Target, a bacterial small CPxCG-related zinc finger protein: MSDMFEVDREIKNTYLKMSIGKNTCPKCNSIFEVSVFNDDFPNRENELVSCPYCSSLVGYVRTSGTVRSYKIN

Starting antibody Fv, with heavy and light chains each numbered sequentially: VH: EVQLVESGGGLVQPGRSLRLSCTASGFILSDYLMDWVRQAPGKGLEWVAEILPKKINYHTEYAESVKGRFTISRDDSKSIVYLQMNSLRTEDTALYYCTRNPNYSKGSDDHYGMDVWGKGTTVTVSS VL: DIQMTQSPSSVSASVGDRVTITCRASQSISRYLNWYQQKPGKAPKLLIYKASNLDSGVPSRFSGSGSGTDFTLTISSLQPEDFASYFCQQAIVIPFTFGGGTKVEME

Computed backbone of the complex, before any changes:
């Protein structure tokens, strides 16, 4: 069994699905931006999102690209 | 050959400024996130700054120890990344590396590893 | 900030030995852990990304494992060129932080 399929399932079951753009951190209630780069490839995975304010892993986006989160200010 | 070459280091007194340059060759700089990482003598590695591609308006992030004093920038047309270092302190003394943060191997994998490093340029801040 | 704690800080070993280096994160980083090798006077070299994936050209004697907070780098049979310092790095939470390093030196 591929480790990637199990990792994707664990992430989906553990973290909040987030959108590209503004999201609210479920732990500290801060609003932050999520960006994705180079999402042009067929192999997509559930990539984790950290809150830039409290540093907690709080969400995921499904992408073949790189995810960054950053403060809005 | 994929290569990063840093320059602009030197010996300066506290409070002074330096600008480091990182010249990229063998790849299209505009496709990549670029970082600066430093290593004080006999110490570990410390991430300093990151600049994102044009798609995200060249968004920048900084370590708290340098925020407000350092500015990362890039000129993709010249394949150069810069680190402007103002109000230098003795604790900024380090070997400064320019690094390429990969966007992914095309067609398959995410990763966050810094897959290309320059040889570094030395900054010494001393009275 | 996520603190990365490596152990041991140094290990004396001989060619052919199995060497294991550990790295602990102060909070979960899932699989987003990289390993780097640094020889004296040289820049770091990426060995492993996302905990267990070997970078291109890295010998198969290197392996990585772990998820969450506890990670290991293993060299199954130490070679002369493997005497170096090794650093872990979390790659999901800014600021991206490195472990303090482990120096592998000749016994």
């Amino acid at each position: 069994m591929s480790d990637m399929f199990e990792v994707d399932r664990e992430i989906k079951n553990t973290y909040l699905k987030m959108s590209i753009g503004k999201n609210t951190c479920p732990k500290c209630n801060s609003i932050f931006e999520v960006s994705v780069f180079n999402d042009d490839f067929p192999n997509r995975e559930n990539e984790l999102v950290s809150c830039p304010y409290c540093s907690s892993l709080v969400g995921y986006v499904r992408t073949s690209g790189t995810v960054r989160s950053y403060k809005i200010n | 050959e994929v290569q990063l070459v840093e320059s602009g280091g030197g010996l300066v007194q506290p409070g002074r400024s330096l600008r480091l340059s990182c010249t990229a060759s063998g790849f299209i700089l505009s496709d990549y996130l670029m970082d600066w990482v430093r290593q004080a003598p006999g110490k570990g590695l410390e991430w300093v700054a990151e600049i994102l591609p044009k798609k995200i308006n060249y968004h920048t992030e900084y370590a708290e120890s340098v925020k407000g004093r350092f500015t990362i920038s890039r000129d993709d047309s010249k394949s150069i990344v810069y680190l402007q270092m103002n109000s230098l302190r003795t604790e900024d003394t380090a070997l400064y590396y320019c690094t390429r943060n990969p966007n992914y191997s095309k067609g398959s994998d995410d990763h966050y590893g810094m897959d290309v490093w320059g040889k570094g340029t030395t900054v010494t801040v001393s009275s | 900030d996520i603190q990365m704690t490596q152990s041991p800080s140094s290990v004396s070993a001989s060619v052919g030995d199995r060497v294991t280096i550990t790295c602990r994160a102060s909070q979960s980083i899932s699989r987003y852990l990289n390993w780097y090798q640094q020889k004296p006077g040289k820049a770091p070299k990426l060995l492993i990304y996302k905990a267990s994936n070997l970078d291109s050209g890295v010998p198969s004697r290197f392996s990585g494992s772990g998820s969450g907070t506890d990670f290991t780098l293993t060299i199954s049979s130490l070679q002369p060129e493997d005497f170096a310092s090794y650093f872990c790095q979390q790659a999901i939470v800014i600021p991206f932080t490195f472990g303090g390093g482990t120096k592998v030196e000749m016994e």

All structures and outcomes described here are computed predictions, and none is a laboratory measurement.

## Round 1: Light 30

What does light Ser30→Arg do in CDR-L1?

Result: It comes out far behind the starting design in the prediction. Ser30 only grazes target Leu48 and Leu57, and with arginine the binder cannot be placed reliably. A long, positive side chain may be a poor fit beside these leucines.

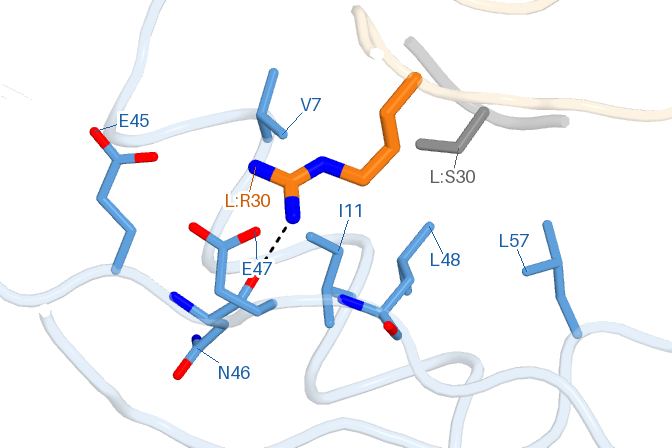
Light Ser30→Arg near target Leu48 and Leu57, with the old side chain gray, the new one orange and target residues blue. Only one of the repeated predictions is pictured each time, with dashes for its possible hydrogen bonds; the text counts only contacts that most of the models share.

## Round 2: Heavy 33

How does heavy Leu33→Trp fare in CDR-H1?

Result: The swap falls behind the running best, still the starting design. Leucine rests against target Phe37 and Arg68, while the tryptophan variant's position is uncertain. The large indole ring may not fit the space that leucine fills.

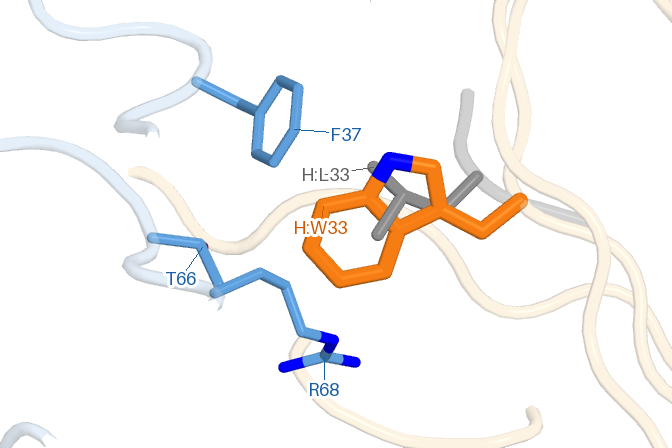
Heavy Leu33→Trp with target Phe37, Thr66 and Arg68.

## Round 3: Heavy 50 and 101

What follows from heavy Glu50→Lys/Asn101→Phe, in CDR-H2 and CDR-H3?

Result: The prediction puts the pair far behind. Glu50 forms a salt bridge with target Arg68, which Asn101 just brushes, and no dependable complex emerges after the swaps. Charge reversal beside the arginine is a likely cause, though the phenylalanine could also contribute.

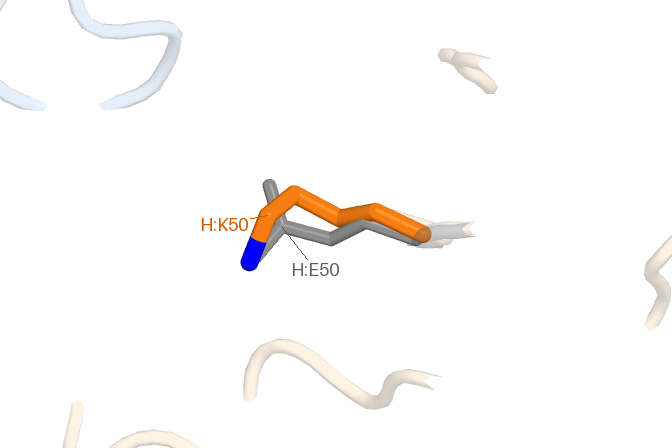
Heavy Glu50→Lys, with the old binder overlaid on the new pose and no target residue near enough to draw.

## Round 4: Heavy 104 and 108

Where does heavy Tyr104→Phe/Ser108→Met in CDR-H3 leave the design?

Result: It lands far behind. Tyr104 lightly touches target Ser64, Gly65 and Thr66, and Ser108 has no lasting contact. The variant has no trustworthy placement, and these sparse contacts do not show whether the lost tyrosine hydroxyl or the added methionine is responsible.

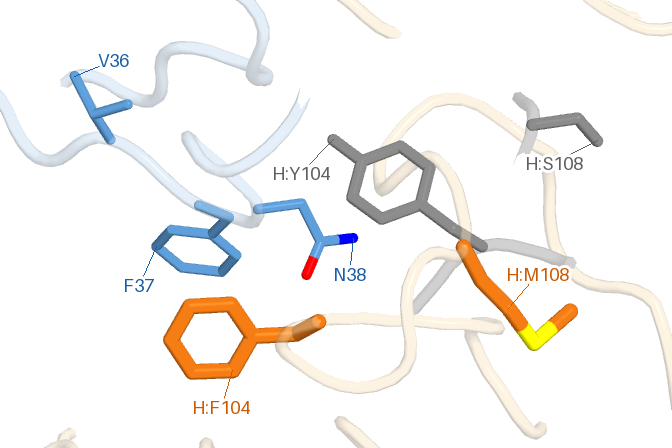
Heavy Tyr104→Phe/Ser108→Met with target Val36, Phe37 and Asn38, the old binder overlaid on the new pose.

## Round 5: Light 28 and 31

What happens with light Ser28→Tyr/Arg31→Lys in CDR-L1?

Result: This pair comes out behind. Ser28 skims target Leu57, while Arg31 lies against target Val7 and forms a salt bridge with Glu45. The new contacts are uncertain. Lysine keeps the charge but lacks arginine's broad guanidinium group, and either that or tyrosine's bulk could matter.

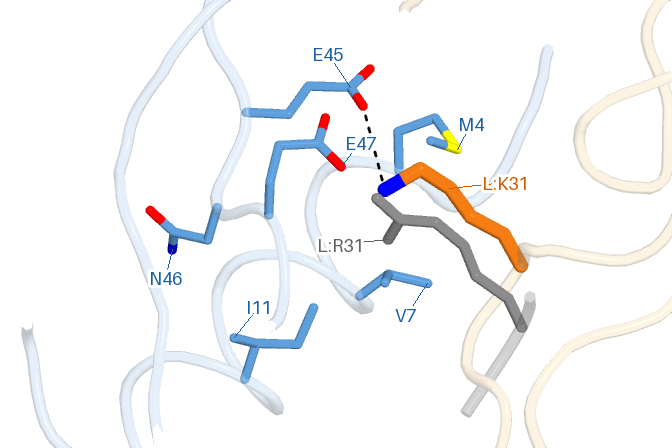
Light Arg31→Lys with target Val7, Ile11 and Glu45.

## Round 6: Light 32

How does light Tyr32→Trp in CDR-L1 compare?

Result: Tryptophan finishes behind in the prediction. Tyrosine hydrogen-bonds to target Glu47 and the backbone of Leu48, and also nestles against that leucine. The variant's binding geometry is unresolved, but a larger ring with no hydroxyl probably cannot do all these jobs.

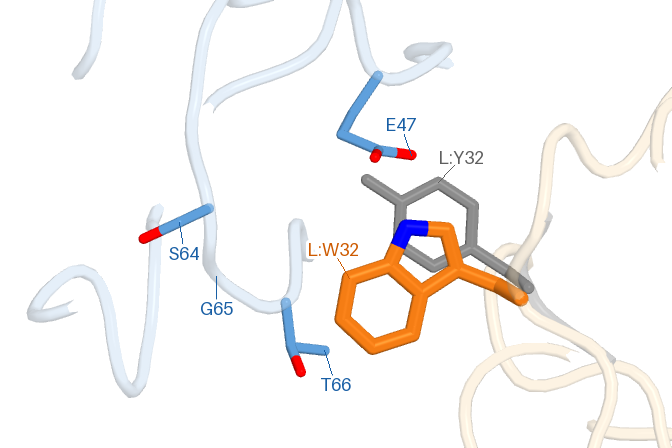
Light Tyr32→Trp with target Glu47, Ser64, Gly65 and Thr66, the old binder overlaid on the new pose.

## Round 7: Heavy 50

What does heavy Glu50→Asn do on its own?

Result: The design drops far behind. Neutral asparagine cannot replace the salt bridge to target Arg68, and the model settles on no clear complex. Together with round 3, this suggests that the position needs a negative charge, and that merely avoiding a positive one is not enough.

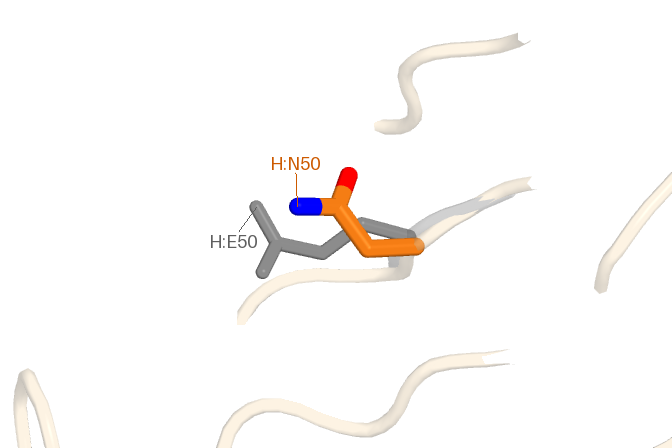
Heavy Glu50→Asn, with the old binder overlaid on the new pose and no target residue within drawing range.

## Round 8: Heavy 52

What is the effect of heavy Leu52→Arg in CDR-H2?

Result: It comes out far behind the running best. Leu52 sits just within reach of target Arg68, and the variant docks without certainty. A second arginine here could repel the target's or compete with it for heavy Glu50.

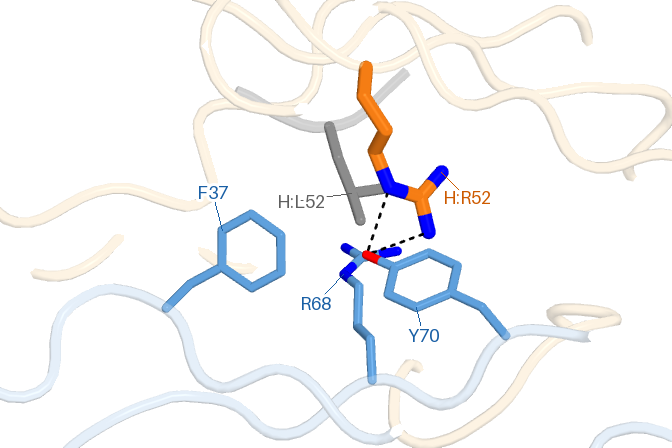
Heavy Leu52→Arg with target Phe37, Arg68 and Tyr70.

## Round 9: Light 29

How does the design respond to light Ile29→Thr in CDR-L1?

Result: It comes out about level, and the swap is not kept. A faint contact with target Leu57 disappears. Elsewhere, heavy Tyr104 meets target Asn38, and light Asp1 and Gln27 gain hydrogen bonds involving backbone atoms, with target Ser55 and Cys54 respectively. Extra contacts need not improve a design.

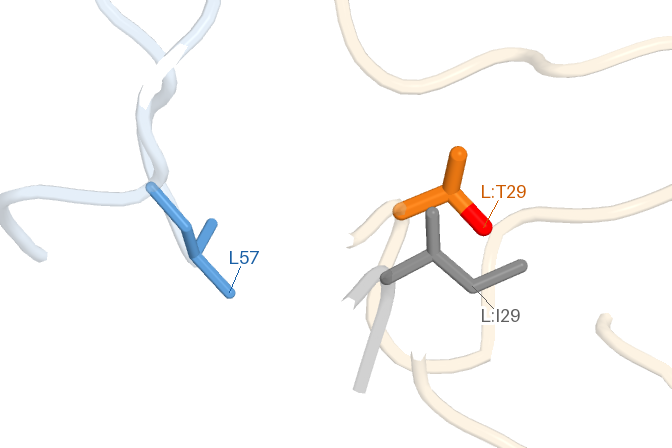
Light Ile29→Thr with target Leu57.

## Round 10: Heavy 112

What comes of heavy Tyr112→Asp in CDR-H3?

Result: The prediction places it behind. Tyr112 makes only glancing contact with target Glu47, and the new arrangement is unreliable. Aspartate may repel that glutamate, or the missing ring may leave the loop less well supported.

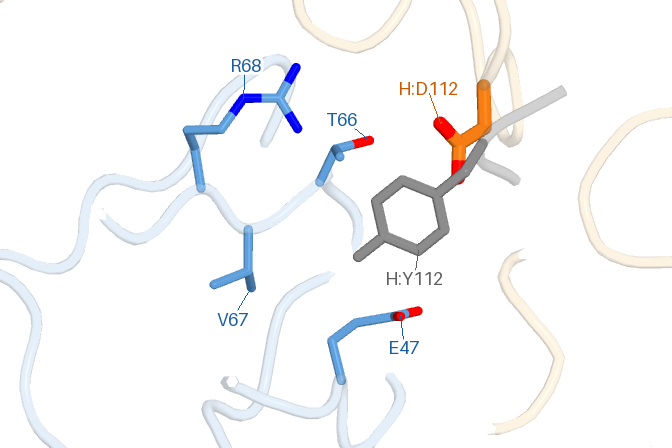
Heavy Tyr112→Asp with target Glu47, Thr66, Val67 and Arg68.

## Round 11: Light 50

How does light Lys50→Asn fare in CDR-L2?

Result: This swap ends far behind. Lysine forms salt bridges with target Glu45 and Glu47, and with asparagine no convincing binding mode appears. A short, neutral side chain presumably leaves this acidic patch without an important partner.

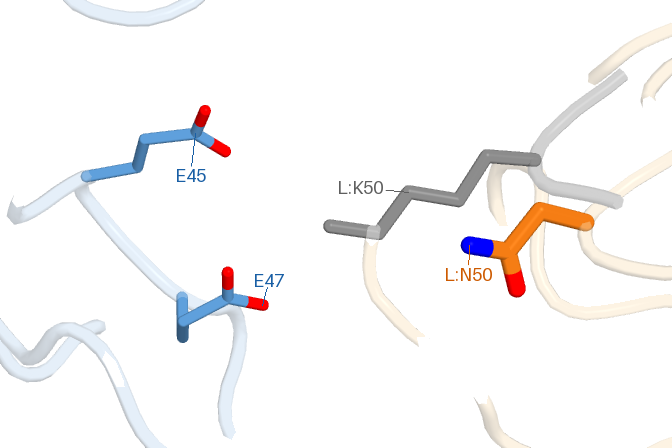
Light Lys50→Asn with target Glu45 and Glu47.

## Round 12: Heavy 105

What does heavy Ser105→Lys do in CDR-H3?

Result: It comes out ahead in the prediction and becomes the running best. Serine has no stable contact, whereas lysine lies along target Asn43, forms a salt bridge with Glu45 and makes a backbone-to-backbone hydrogen bond with Ser64. Its reach and positive charge appear to suit the acidic patch.

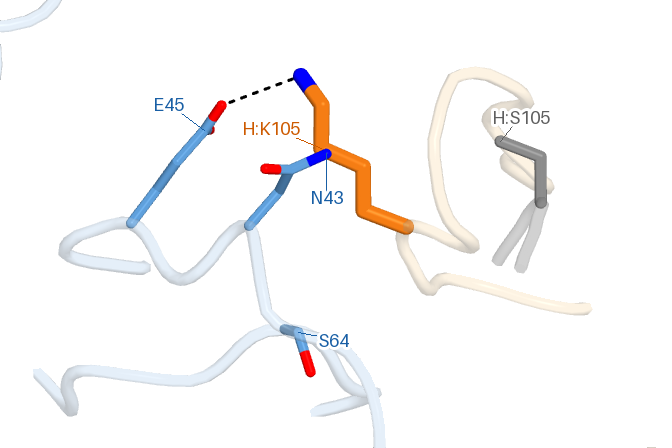
Heavy Ser105→Lys with target Asn43, Glu45 and Ser64, the old binder overlaid on the new pose.

## Round 13: Heavy 104 and light 50

What happens with heavy Tyr104→Asn/light Lys50→Tyr?

Result: The pair falls behind the new running best. In that design, heavy Tyr104 rests against target Asn38, Phe41 and Gly65, of which asparagine keeps only Asn38. Light Tyr50 gives up the salt bridge to target Glu47 and finds no steady partner.

Elsewhere, hydrogen bonds shift and heavy Leu33 loses its packing against target Thr66 and Arg68. Round 11 suggests that losing the lysine matters, but the two swaps are not separated here.

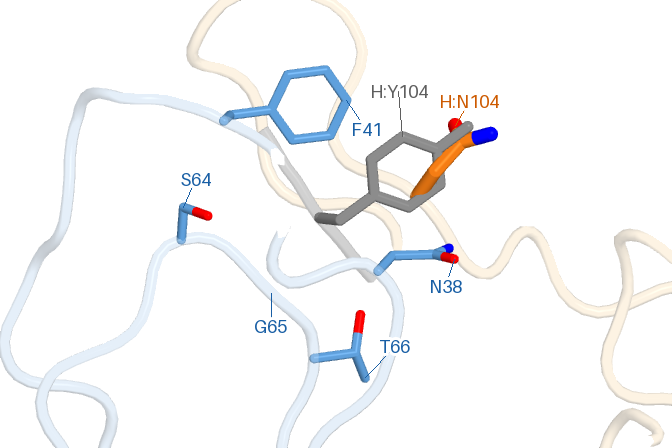
Heavy Tyr104→Asn with target Asn38, Phe41 and Gly65.

## Round 14: Light 30

Where does light Ser30→Asp leave the design?

Result: It moves ahead, and the swap is carried forward. Aspartate sits against target Leu48, which serine only grazes, and heavy Lys55 gains a salt bridge with target Asp40. Given arginine's showing in round 1, a short, negative side chain may suit this spot, perhaps by balancing neighbouring light Arg31. The leucine contact alone does not explain a charge preference.

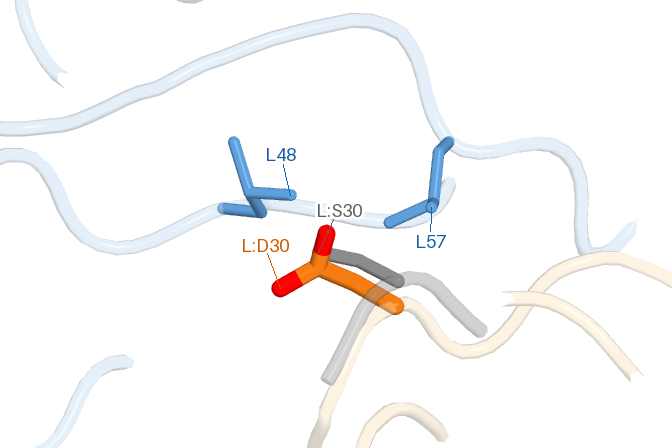
Light Ser30→Asp with target Leu48 and Leu57.

## Round 15: Heavy 103

How does heavy Asn103→Glu in CDR-H3 compare?

Result: Glutamate comes out far behind. Asn103 fits against target Thr66 and makes a backbone hydrogen bond to it, while the variant cannot be positioned with confidence. Extra length and charge may disturb the loop's close approach to this strand.

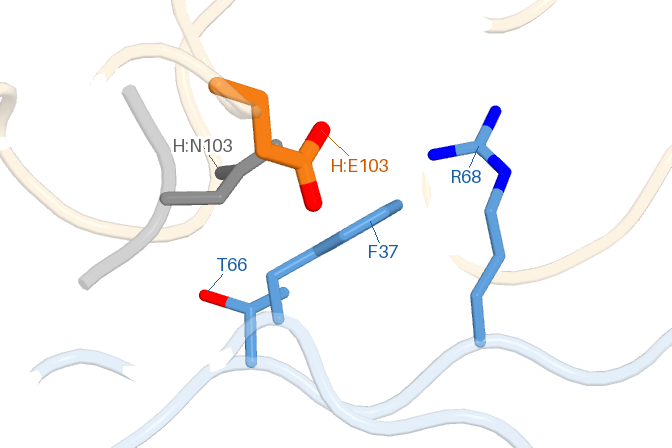
Heavy Asn103→Glu with target Phe37, Thr66 and Arg68.

## Round 16: Heavy 106 and light 93

What follows from heavy Lys106→Gly/light Val93→His, in CDR-H3 and CDR-L3?

Result: The prediction puts the pair ahead, and both swaps join the running best. Light Val93 rests against target Ser50. Histidine keeps that contact, extends to target Ser55 and Leu57, and hydrogen-bonds to Ser50 and the Ser55 backbone. Heavy Gly106 gives up most of lysine's contact with target Phe41.

Elsewhere, heavy Leu52 settles against target Arg68, heavy Lys55 loses its bridge to target Asp40, and light Ile2 and Gln27 stop packing against target Ser55. Histidine's polar ring plausibly suits the serines, but neither swap can be credited alone.

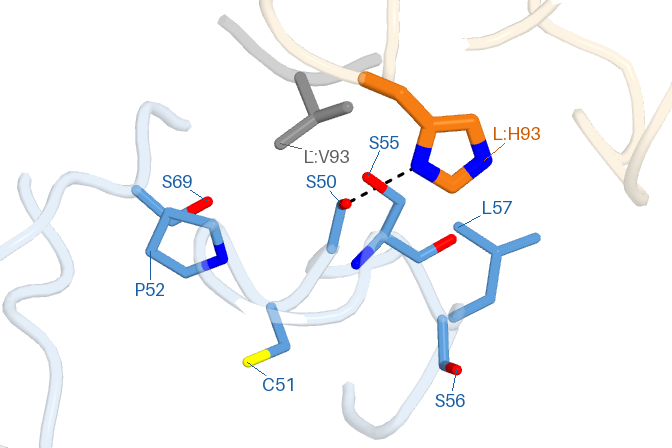
Light Val93→His with target Ser50, Ser55 and Leu57.

## Round 17: Heavy 53 and 59

What is the effect of heavy Pro53→Val/His59→Met in CDR-H2?

Result: The variant comes out far behind. Valine still meets target Phe37 and methionine still meets target Tyr70, although heavy Tyr104 loses its packing against target Asn38. These contacts do not explain so large a drop. Proline's rigidity or histidine's ring shape may matter.

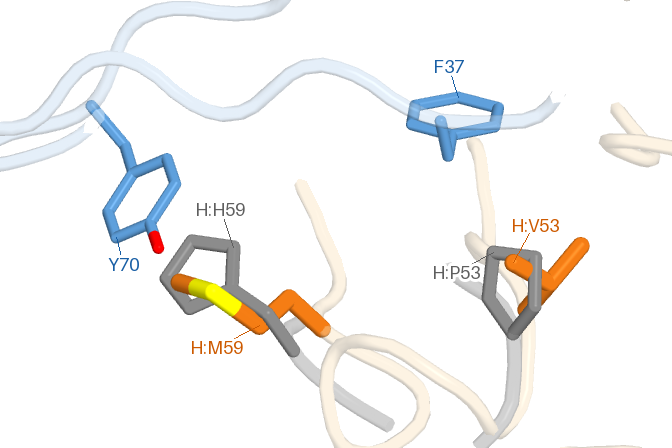
Heavy Pro53→Val/His59→Met with target Phe37 and Tyr70.

## The overall best

The design from round 16 is the overall best, far ahead of the start in the prediction. It carries heavy Ser105→Lys/Lys106→Gly and light Ser30→Asp/Val93→His.

Its sequence: VH: EVQLVESGGGLVQPGRSLRLSCTASGFILSDYLMDWVRQAPGKGLEWVAEILPKKINYHTEYAESVKGRFTISRDDSKSIVYLQMNSLRTEDTALYYCTRNPNYKGGSDDHYGMDVWGKGTTVTVSS VL: DIQMTQSPSSVSASVGDRVTITCRASQSIDRYLNWYQQKPGKAPKLLIYKASNLDSGVPSRFSGSGSGTDFTLTISSLQPEDFASYFCQQAIHIPFTFGGGTKVEME

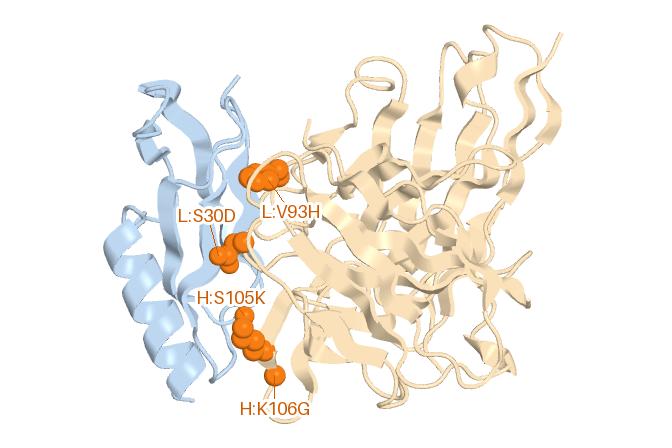
The whole final complex, with the target pale blue, the binder pale orange and side chains that differ from the start as orange spheres.

## What this target wants

The predictions favor matched charges at two sites: acidic heavy Glu50 at target Arg68, and basic light Lys50 and heavy Lys105 at target Glu45 and Glu47. In the best design, light Lys50 bridges to Glu47, while heavy Lys105 lies against Glu45 without its earlier salt bridge.

Around these sites, they favor keeping the nonpolar heavy Leu33, Leu52 and Pro53, along with the ring of heavy His59, against target Phe37, Arg68 and Tyr70. Compact, neutral heavy Asn103 suits target Thr66, and aromatic heavy Tyr104 covers target Asn38 and Phe41. On the light chain, they favor short Asp30 and hydrogen-bonding Tyr32 at target Leu48. Light His93 at target Ser50 and Ser55 is favored in combination with heavy Gly106.

The predictions disfavor neutralizing position 50 of either chain, arginine at heavy 52 or light 30, tryptophan at heavy 33 or light 32, and acidic side chains at heavy 103 or 112.